Client: A tryptophan sits on a helix of my target, the putative RNase AF_2433 from Archaeoglobus fulgidus. How does my antibody Fv meet it?

Target: MRRERYLEKIEYIVEALSEIPERVKTPIEVSGVFYNLLTSIESAMDISAMLVKDLGGRVEDDYSNVEMLKELGIIDEELAEGLKKCNGLRNWLVHRYNRVDKELVLSSVEEVKALLLKFIQRVEDVLEKIEP

Starting design: VH: EVQLVQSGAEVKKPGESLKISCKGSGYTSFIEIMAWVRQMPGKGLEWMGMIDVNINQGRYSPSFQGQVTISADKSITTAYLQWSSLKASDTAMYYCARLDFSLSGVYAYWGQGTLVTVSS VL: DIVMTQTPLSSPVTLGQPASISCRSSQSLLDSNGNNWLSWLQQRPGQPPRLLIYKASNRFSGVPDRFSGSGAGTDFTLKISRVEAEDVGVYYCMQNYDESPTFGGGTKVEIK

Here is the predicted structure of the unmutated complex.
Amino acid sequence: MRRERYLEKIEYIVEALSEIPERVKTPIEVSGVFYNLLTSIESAMDISAMLVKDLGGRVEDDYSNVEMLKELGIIDEELAEGLKKCNGLRNWLVHRYNRVDKELVLSSVEEVKALLLKFIQRVEDVLEKIEP
Amino acid sequence: EVQLVQSGAEVKKPGESLKISCKGSGYTSFIEIMAWVRQMPGKGLEWMGMIDVNINQGRYSPSFQGQVTISADKSITTAYLQWSSLKASDTAMYYCARLDFSLSGVYAYWGQGTLVTVSS
Amino acid sequence: DIVMTQTPLSSPVTLGQPASISCRSSQSLLDSNGNNWLSWLQQRPGQPPRLLIYKASNRFSGVPDRFSGSGAGTDFTLKISRVEAEDVGVYYCMQNYDESPTFGGGTKVEIK
């Protein structure tokens, strides 16, 4: 069932974000934060693509999918801009991972968490309206 | 609206120190990456390095490592470029630029430039 | 470092006619997600650089549609379909593929 697929992705994001420690002291912990942030963003982009498809839109790249959700009235402009910034960060860091300043990843944690949790809440609200 | 406002032109003598600034406004990113770019008279553009303003941690082009210091003050969203001892060859226009992560991390916003002239 | 090579060095153009600028990188700028990490900048006389095109073909906000970018991998082109007086200046390609961005040498567009 399609709803179960959405809930699986949402649960993954919630769990991944919850595993990020408040304090990071070792190189292994930094790598864990990196992994959990990037995979959380990837899951959010997957949800965006799924929603675009399920609402009759054309699935394209992750930026276009987020923009389509705004155009469809699913998310507001503030959340759309935030999600595009999260996707931009993911693409920038993944491309440069071997030479990335891991402190940049750490500095982004609180803001990425807030944006993804807001998105999740919005997705859950939309799913309840679609599933009468 | 994103704006980068740089400090004014400087005329210096060799051996003097200098610190120029770039202040960001119109917050559009939760991460503030600012870079410095040099343009020598009649020449092209050279990326010198960048800084994460929020944690005051920078990264340098190999060509500029050890030649300048890049620093930041997050309380005023400002990046700095600093020389401990200027040379005549430091005469150039210096631009700051800011990443826009909503565009996949490209340098979308540029300051007006600071002309630094170093002469005897 | 990735070397960026621009041609021509100078492009004198009659008003209203097209201009085309080539940029070649010493290695591919294409990532595994299909993004080409190539930007085009415009520097008008006495002004700072201004972003025109990002990721090879996307126009930045406020850039007129007479500017277009194309290409992939190592070969990229900026086109101006109808050159206007305000288009005079130097155009740079820039790679942001690795952590040390580099620029092409620039192409001067001028009205003849």
């Amino acid at each position: 069932m399609r709803r179960e697929r959405y809930l699986e992705k949402i649960e993954y994001i919630v769990e991944a974000l919850s595993e990020i420690p408040e304090r990071v002291k070792t190189p292994i912990e930094v790598s864990g934060v990196f992994y959990n942030l990037l995979t959380s963003i990837e899951s959010a982009m997957d949800i965006s693509a799924m929603l675009v498809k399920d609402l009759g839109g054309r699935v394209e790249d992750d930026y276009s999918n987020v923009e389509m959700l705004k155009e469809l009235g699913i998310i507001d402009e503030e959340l759309a801009e935030g999600l595009k910034k999260c996707n931009g960060l993911r693409n920038w860091l993944v491309h440069r991972y071997n030479r990335v300043d891991k402190e940049l990843v750490l500095s982004s944690v609180e803001e990425v968490k807030a944006l993804l949790l807001k998105f999740i809440q919005r997705v859950e609200d939309v799913l309840e309206k679609i599933e009468p | 609206e994103v704006q980068l406002v740089q400090s004014g032109a400087e005329v210096k003598k060799p051996g003097e120190s200098l610190k120029i600034s770039c202040k960001g406004s119109g917050y559009t990113s939760f991460i503030e990456i600012m870079a410095w770019v040099r343009q020598m008279p009649g020449k092209g553009l050279e990326w010198m390095g960048m800084i994460d303003v929020n944690i005051n941690q920078g990264r340098y082009s190999p060509s500029f490592q050890g030649q300048v210091t890049i620093s930041a003050d997050k309380s005023i969203t400002t990046a700095y470029l600093q020389w401990s001892s200027l040379k005549a060859s430091d005469t150039a226009m210096y631009y700051c630029a800011r990443l826009d992560f909503s565009l996949s991390g490209v340098y979308a916003y540029w300051g007006q430039g600071t002309l630094v002239t170093v002469s005897s | 470092d990735i070397v960026m090579t621009q041609t021509p060095l100078s492009s004198p153009v009659t008003l209203g006619q097209p201009a085309s600028i080539s940029c070649r990188s010493s290695q591919s700028l294409l990532d595994s997600n299909g993004n080409n990490w190539l930007s085009w900048l415009q520097q008008r006389p006495g002004q700072p650089p201004r972003l025109l095109i990002y990721k090879a073909s996307n126009r930045f906000s406020g850039v007129p549609d007479r500017f277009s970018g194309s290409g992939a991998g190592t070969d990229f082109t900026l086109k101006i379909s109808r050159v206007e007086a305000e288009d005079v200046g130097v155009y740079y390609c820039m790679q942001n593929y690795d952590e040390s961005p580099t620029f092409g040498g620039g192409t001067k567009v001028e009205i003849k």

Consultant: All structures and outcomes here are computed predictions, not measurements. Numbering is sequential along each chain; HC and LC mark the antibody's heavy and light chains, and unprefixed residues are the target's.

That tryptophan, Trp92, touches HC Leu99, HC Phe101 and LC Trp37. HC Phe30 and HC Ile31 cover the neighbouring helical surface around Leu89, while the LC loops reach His95, Arg96 and Arg99.

Client: Might you tell me if the first trial, HC Ser102→Ala, weakens predicted binding?

Consultant: Not weaker; it is predicted to be stronger, in fact. Alanine rests against Lys84 and Lys85 as serine does, so the hydroxyl seems dispensable beside their long carbon chains. Elsewhere, LC Asp31 gains contact with His95 and HC Leu99 leaves Trp92. The alanine is kept.

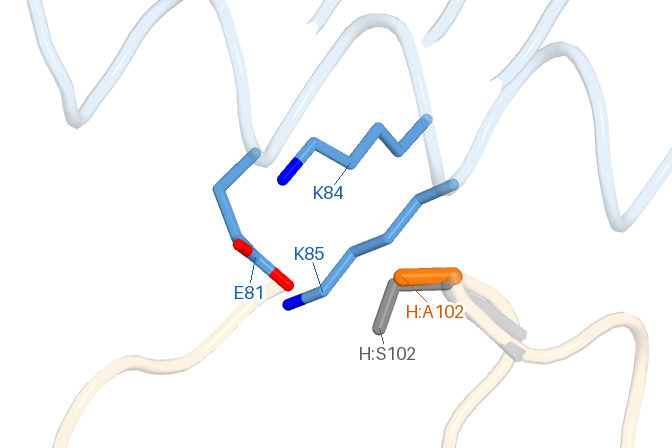
HC Ser102→Ala, with the old side chain gray, the new one orange, and target Glu81, Lys84 and Lys85 blue. The close-ups each come from a single predicted structure, whose polar contacts are dashed; the description keeps to bonds found in a majority of the models.

Client: Sort HC Ser29→Asn, HC Asp52→Ile and LC Asn33→Gly, taken together: stronger binder, weaker binder, or no change.

Consultant: A stronger predicted binder, and all three carry forward. HC Asp52 only grazes Leu104, whereas isoleucine packs against it, plausibly a better match for a nonpolar partner. HC Asn29 stays peripheral, and LC Gly33 makes no lasting contact. HC Phe30 gains Leu115 but loses a backbone hydrogen bond to Glu111, and HC Ser104 gains a hydrogen bond to Tyr63. No substitution can take sole credit.

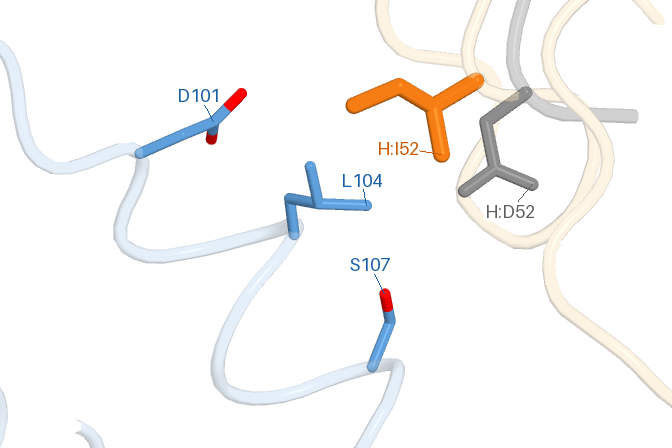
HC Asp52→Ile beside target Asp101, Leu104 and Ser107.

Client: Suppose someone swaps in HC Ile31→Leu and HC Ala102→Lys. Is that an upgrade?

Consultant: No, a large predicted downgrade, so neither stays. Beforehand, HC Ile31 touches Leu104 and Ser108, and HC Ala102 touches Lys84; afterwards, the antibody cannot be placed reliably. A long, positive side chain near Lys84 and Lys85 could crowd or repel them, but that is inference.

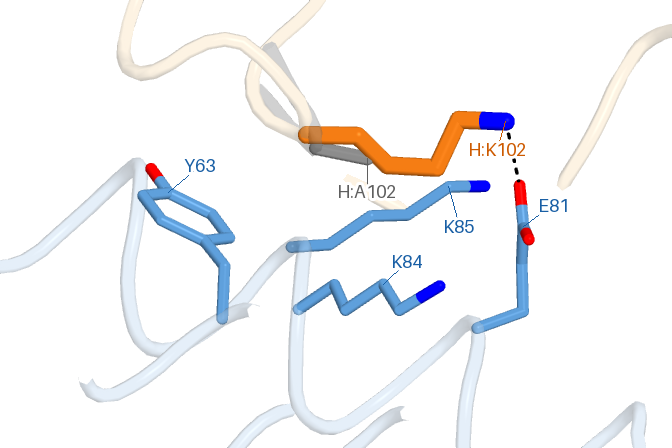
HC Ala102→Lys with target Glu81, Lys84 and Lys85.

Client: Can LC Trp37→Gln with LC Asn96→Leu out-bind the best design so far?

Consultant: Yes, it is predicted to, and both are kept. The glutamine gives up tryptophan's packing against Trp92 and His95. The leucine retains a backbone hydrogen bond to Arg96 but loses the side-chain one. HC Arg59 gains a salt bridge with Glu103, yet the local contacts, being losses, do not explain the improvement.

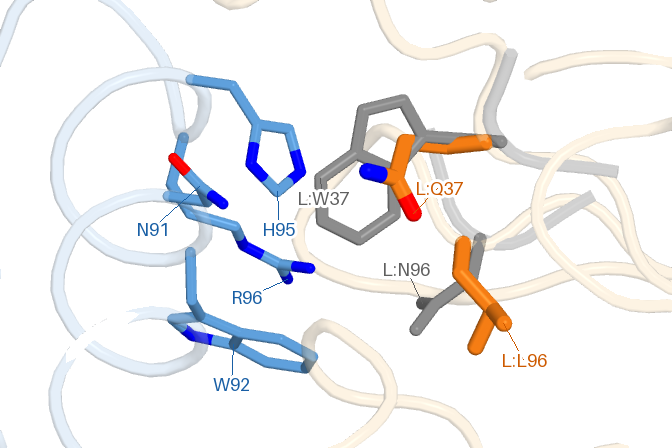
LC Trp37→Gln and LC Asn96→Leu near target Trp92, His95 and Arg96.

Client: Does HC Leu99→Ile with LC Gln37→Trp undermine the best design so far?

Consultant: Yes, it undermines predicted binding, and both are dropped. Isoleucine still touches Trp92, while the restored tryptophan packs against Asn91 and His95 and hydrogen-bonds to the latter. Among other shifts, HC Ile31 loses Leu104 and HC Arg59 loses its bridge to Glu103. New contact on one loop may come at a cost on others.

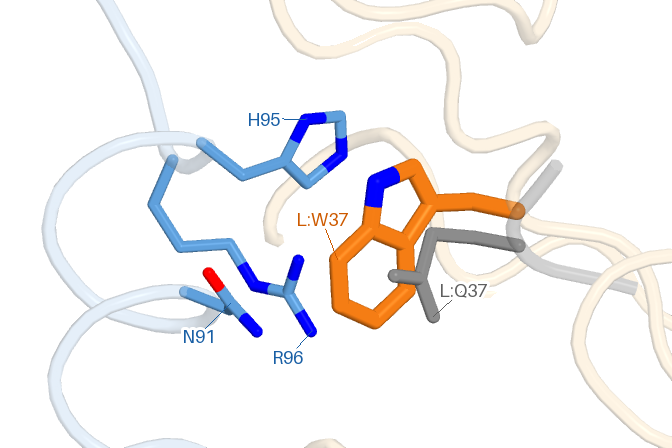
LC Gln37→Trp beside target Asn91, His95 and Arg96.

Client: True or false: HC Ala102→Tyr with LC Ser32→Phe is expected to bind less tightly than the best design so far.

Consultant: True, far less tightly in the prediction, so neither is kept. The alanine sits against Lys84 and the serine skims Val94 and His95; with the aromatic rings, no dependable arrangement emerges. Together with the lysine trial, this suggests limited room at HC position 102, although neither trial isolates it.

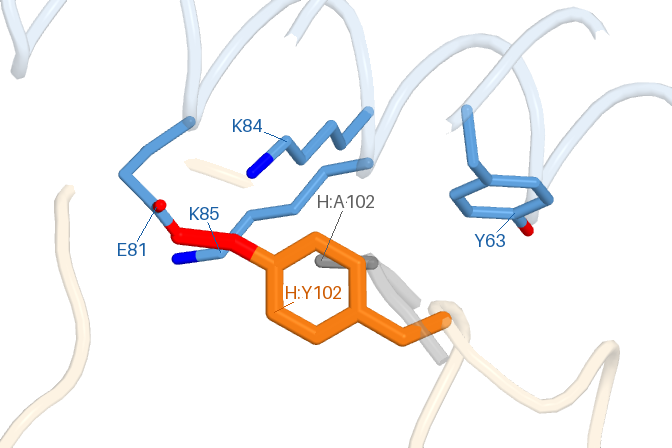
HC Ala102→Tyr with target Tyr63, Lys84 and Lys85.

Client: I wonder whether HC Ile31→Val with LC Tyr97→Leu makes a weaker predicted binder.

Consultant: A stronger one, by prediction, and both carry forward. The smaller valine keeps Leu104 and Ser108 and adds Ser107, perhaps fitting closer to that helix. LC Leu97 brushes Arg96 but loses tyrosine's faint touch on His95, and HC Phe101 gains Gly88. Either substitution could be responsible.

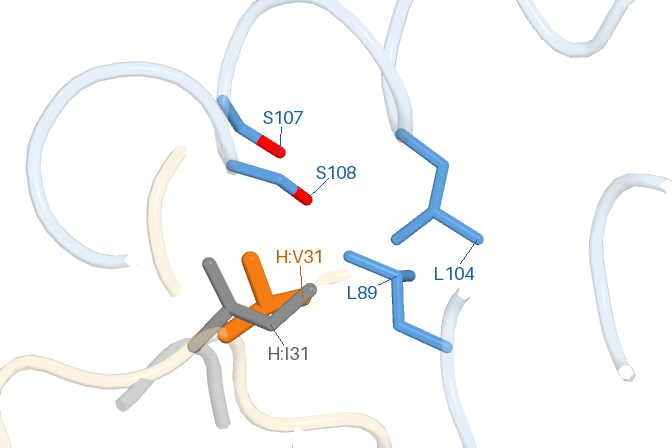
HC Ile31→Val among target Leu104, Ser107 and Ser108.

Client: Which bin takes HC Ser104→Glu with LC Asp98→Glu: stronger, weaker, or no change?

Consultant: Essentially no predicted change, so neither is adopted. HC Glu104 keeps serine's contacts with Tyr63 and Arg96, adding packing and a hydrogen bond with Asn91. LC Glu98 loses a marginal contact with Arg96. HC Tyr27 gains Glu81 and Lys85, while HC Phe101 loses Gly88 and HC Ala102 loses Lys85, so gains and losses may cancel.

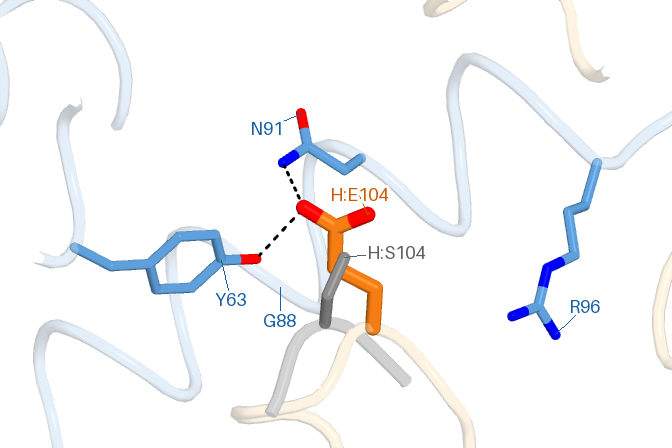
HC Ser104→Glu near target Tyr63, Asn91 and Arg96.

Client: Would swapping in HC Phe101→Ile and LC Gly33→Gln be an upgrade?

Consultant: No, a steep predicted downgrade, and both are discarded. The phenylalanine spans Lys85, Gly88, Leu89 and Trp92, and LC Gly33 makes a backbone hydrogen bond to His95. The variant has no trustworthy placement. Gly88, lacking a side chain, may leave a hollow that suits a flat ring better than branched isoleucine, though the LC substitution could also matter.

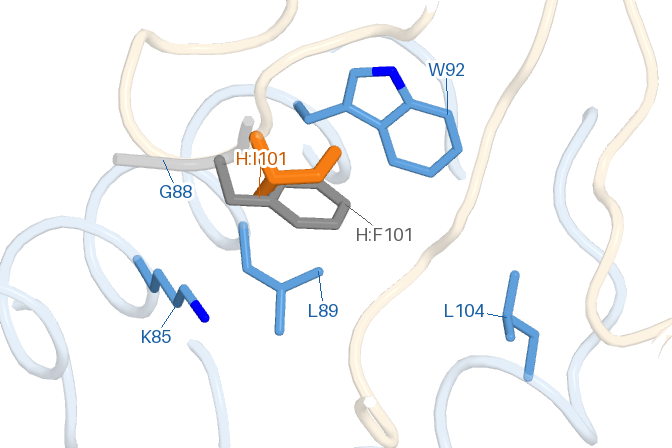
HC Phe101→Ile with target Lys85, Gly88, Leu89 and Trp92.

Client: Can HC Val31→Leu, HC Ile55→Thr and HC Arg59→Phe together out-bind the best design so far?

Consultant: No, the prediction falls short, and none stays. Leucine holds Leu104 but loses Ser107 and Ser108. Threonine only skims the helix where isoleucine packs against Glu103 and Ser107. Phenylalanine touches Val100 but forfeits arginine's salt bridges to Asp101 and Glu103. Any of these losses could contribute.

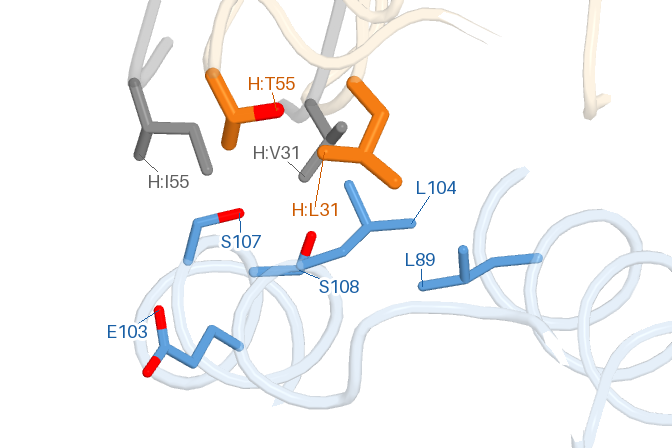
HC Val31→Leu and HC Ile55→Thr beside target Glu103, Leu104, Ser107 and Ser108.

Client: Do HC Arg59→Lys, HC Leu99→Ile and LC Ser32→Met undermine what the design already does well?

Consultant: Yes, predicted binding weakens, so all are dropped. Lysine keeps the positive charge yet loses the bridges to Asp101 and Glu103, lying near the similarly charged Arg99. Arginine's reach and forked tip may matter. However, HC Ile99, though still on Trp92, also appears in an earlier setback. LC Met32 replaces serine's hydrogen bond to His95 with one between backbones.

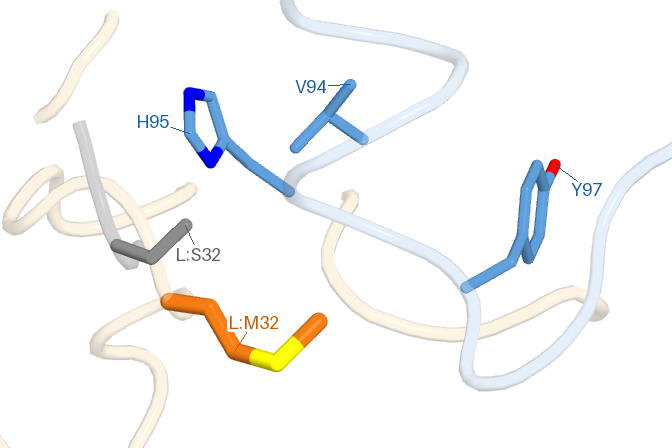
LC Ser32→Met near target Val94, His95 and Tyr97.

Client: True or false: HC Phe101→Asp with LC Glu99→Ser loosens modelled binding.

Consultant: True, it is modelled as far weaker, and neither is kept. The glutamate only grazes Arg96 beforehand, whereas the ring covers the patch from Lys85 to Trp92. The new contacts are too uncertain to read, but putting a charge against Leu89 and Trp92 seems the likelier cost.

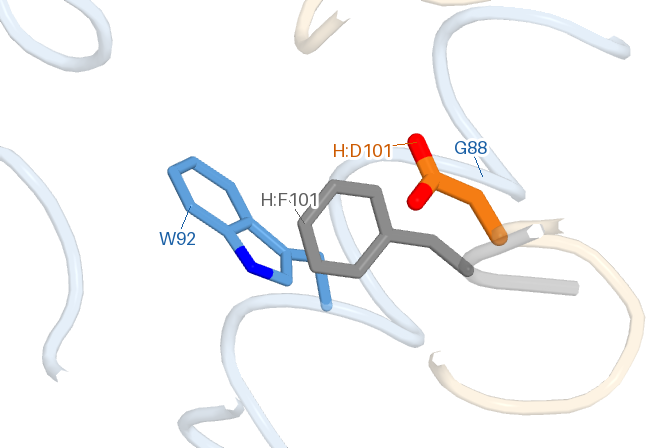
HC Phe101→Asp with target Gly88 and Trp92, the old binder laid onto the new pose.

Client: Might HC Ser104→Val alone make a weaker binder?

Consultant: Yes, a weaker predicted binder, so valine is not adopted. It still packs against Tyr63 but loses serine's hydrogen bond to it, along with the backbone bond to Arg96. New contacts from HC Tyr27 and LC Ser32 apparently do not compensate. This isolated substitution suggests the position favors a polar side chain.

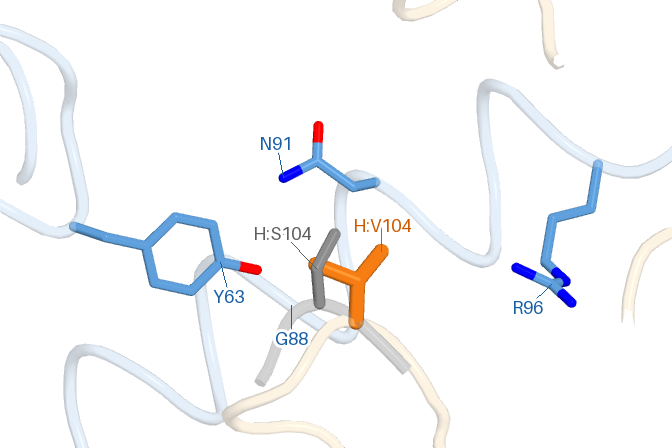
HC Ser104→Val beside target Tyr63, Asn91 and Arg96.

Client: Sort HC Leu99→Glu: stronger, weaker, or no change.

Consultant: Much weaker in the prediction, so leucine stays. Glutamate trades packing against Trp92 for a salt bridge with Arg96, and the antibody shifts. Other contacts form, but HC Phe30 loses Leu115, HC Ile52 loses Leu104 and HC Ile55 loses Glu103. The charge pair seems a poor exchange for that packing.

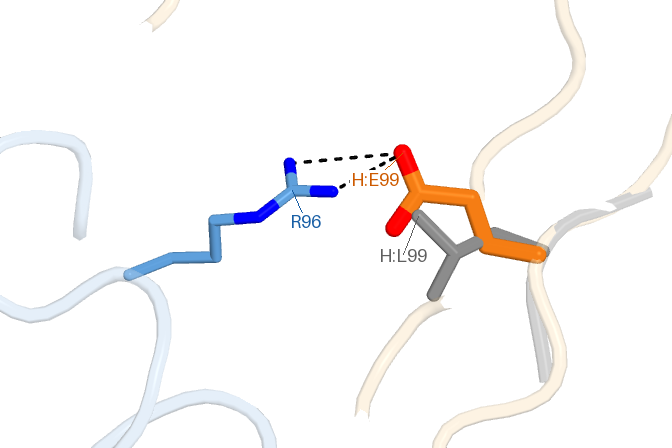
HC Leu99→Glu with target Arg96, the old binder overlaid on the new pose.

Client: Suppose HC Ser104→Asp and LC Asp98→Gln go in. An upgrade?

Consultant: Yes, a predicted upgrade, and both are kept. HC Asp104 retains the packing and hydrogen bond with Tyr63 and bonds to Asn91, giving up the backbone bond to Arg96. LC Gln98 brushes Arg96 as before. Linking Tyr63 and Asn91 may help, but the glutamate variant does that too and only ties, so aspartate's shorter reach or the LC substitution may make the difference.

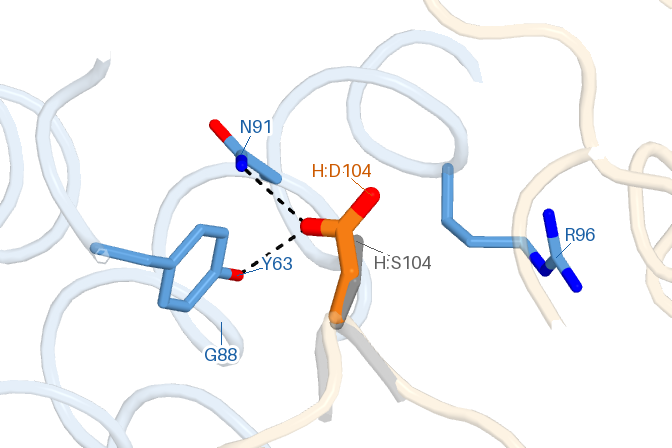
HC Ser104→Asp near target Tyr63, Asn91 and Arg96.

Client: Can HC Phe30→Thr with HC Leu99→Phe out-bind the best design so far?

Consultant: No, it is predicted to fall far short, and neither stays. HC Phe30 lies across Lys85, Cys86, Leu89, Glu111 and Leu115; threonine keeps only Glu111, adding a hydrogen bond. HC Phe99 still meets Trp92. New hydrogen bonds form nearby, but HC Val31 and HC Ile52 leave Leu104. Lost nonpolar packing is a plausible cause, with either substitution implicated.

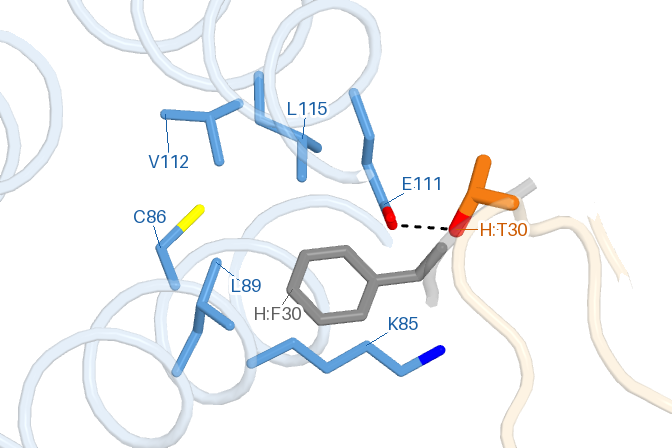
HC Phe30→Thr among target Lys85, Cys86, Leu89, Glu111 and Leu115.

Client: Which design is best overall?

Consultant: The one completed by HC Ser104→Asp and LC Asp98→Gln. It is predicted to bind far better than the start, with a confidently modelled interface.

Final design: VH: EVQLVQSGAEVKKPGESLKISCKGSGYTNFVEIMAWVRQMPGKGLEWMGMIIVNINQGRYSPSFQGQVTISADKSITTAYLQWSSLKASDTAMYYCARLDFALDGVYAYWGQGTLVTVSS VL: DIVMTQTPLSSPVTLGQPASISCRSSQSLLDSGGNNQLSWLQQRPGQPPRLLIYKASNRFSGVPDRFSGSGAGTDFTLKISRVEAEDVGVYYCMQLLQESPTFGGGTKVEIK

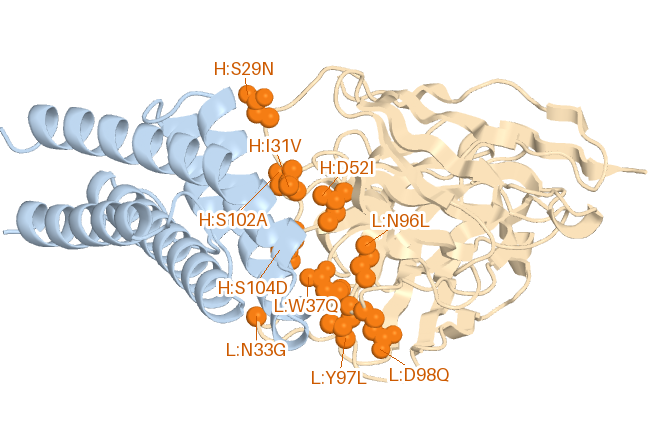
The whole final complex, with the target pale blue, the binder pale orange, and side chains differing from the start as orange spheres.

Client: What does this target want from a binder?

Consultant: The predictions favor a nonpolar core: HC Phe30 against Leu89 and Leu115, HC Phe101 over Gly88 and Trp92, HC Leu99 on Trp92, and HC Val31 and HC Ile52 on Leu104. Around it, they favor small HC Ala102 beside the lysines, short polar HC Asp104 facing Tyr63 and Asn91, and HC Arg59 reaching Asp101. The LC touches His95 and pairs LC Glu99 with Arg99, without needing its tryptophan at position 37.

The clearest things to avoid, from single substitutions, are glutamate at HC position 99 and valine at HC position 104. Combined substitutions also argue against bulk at HC position 102, leucine at HC position 31, and replacing HC Arg59 or either core phenylalanine.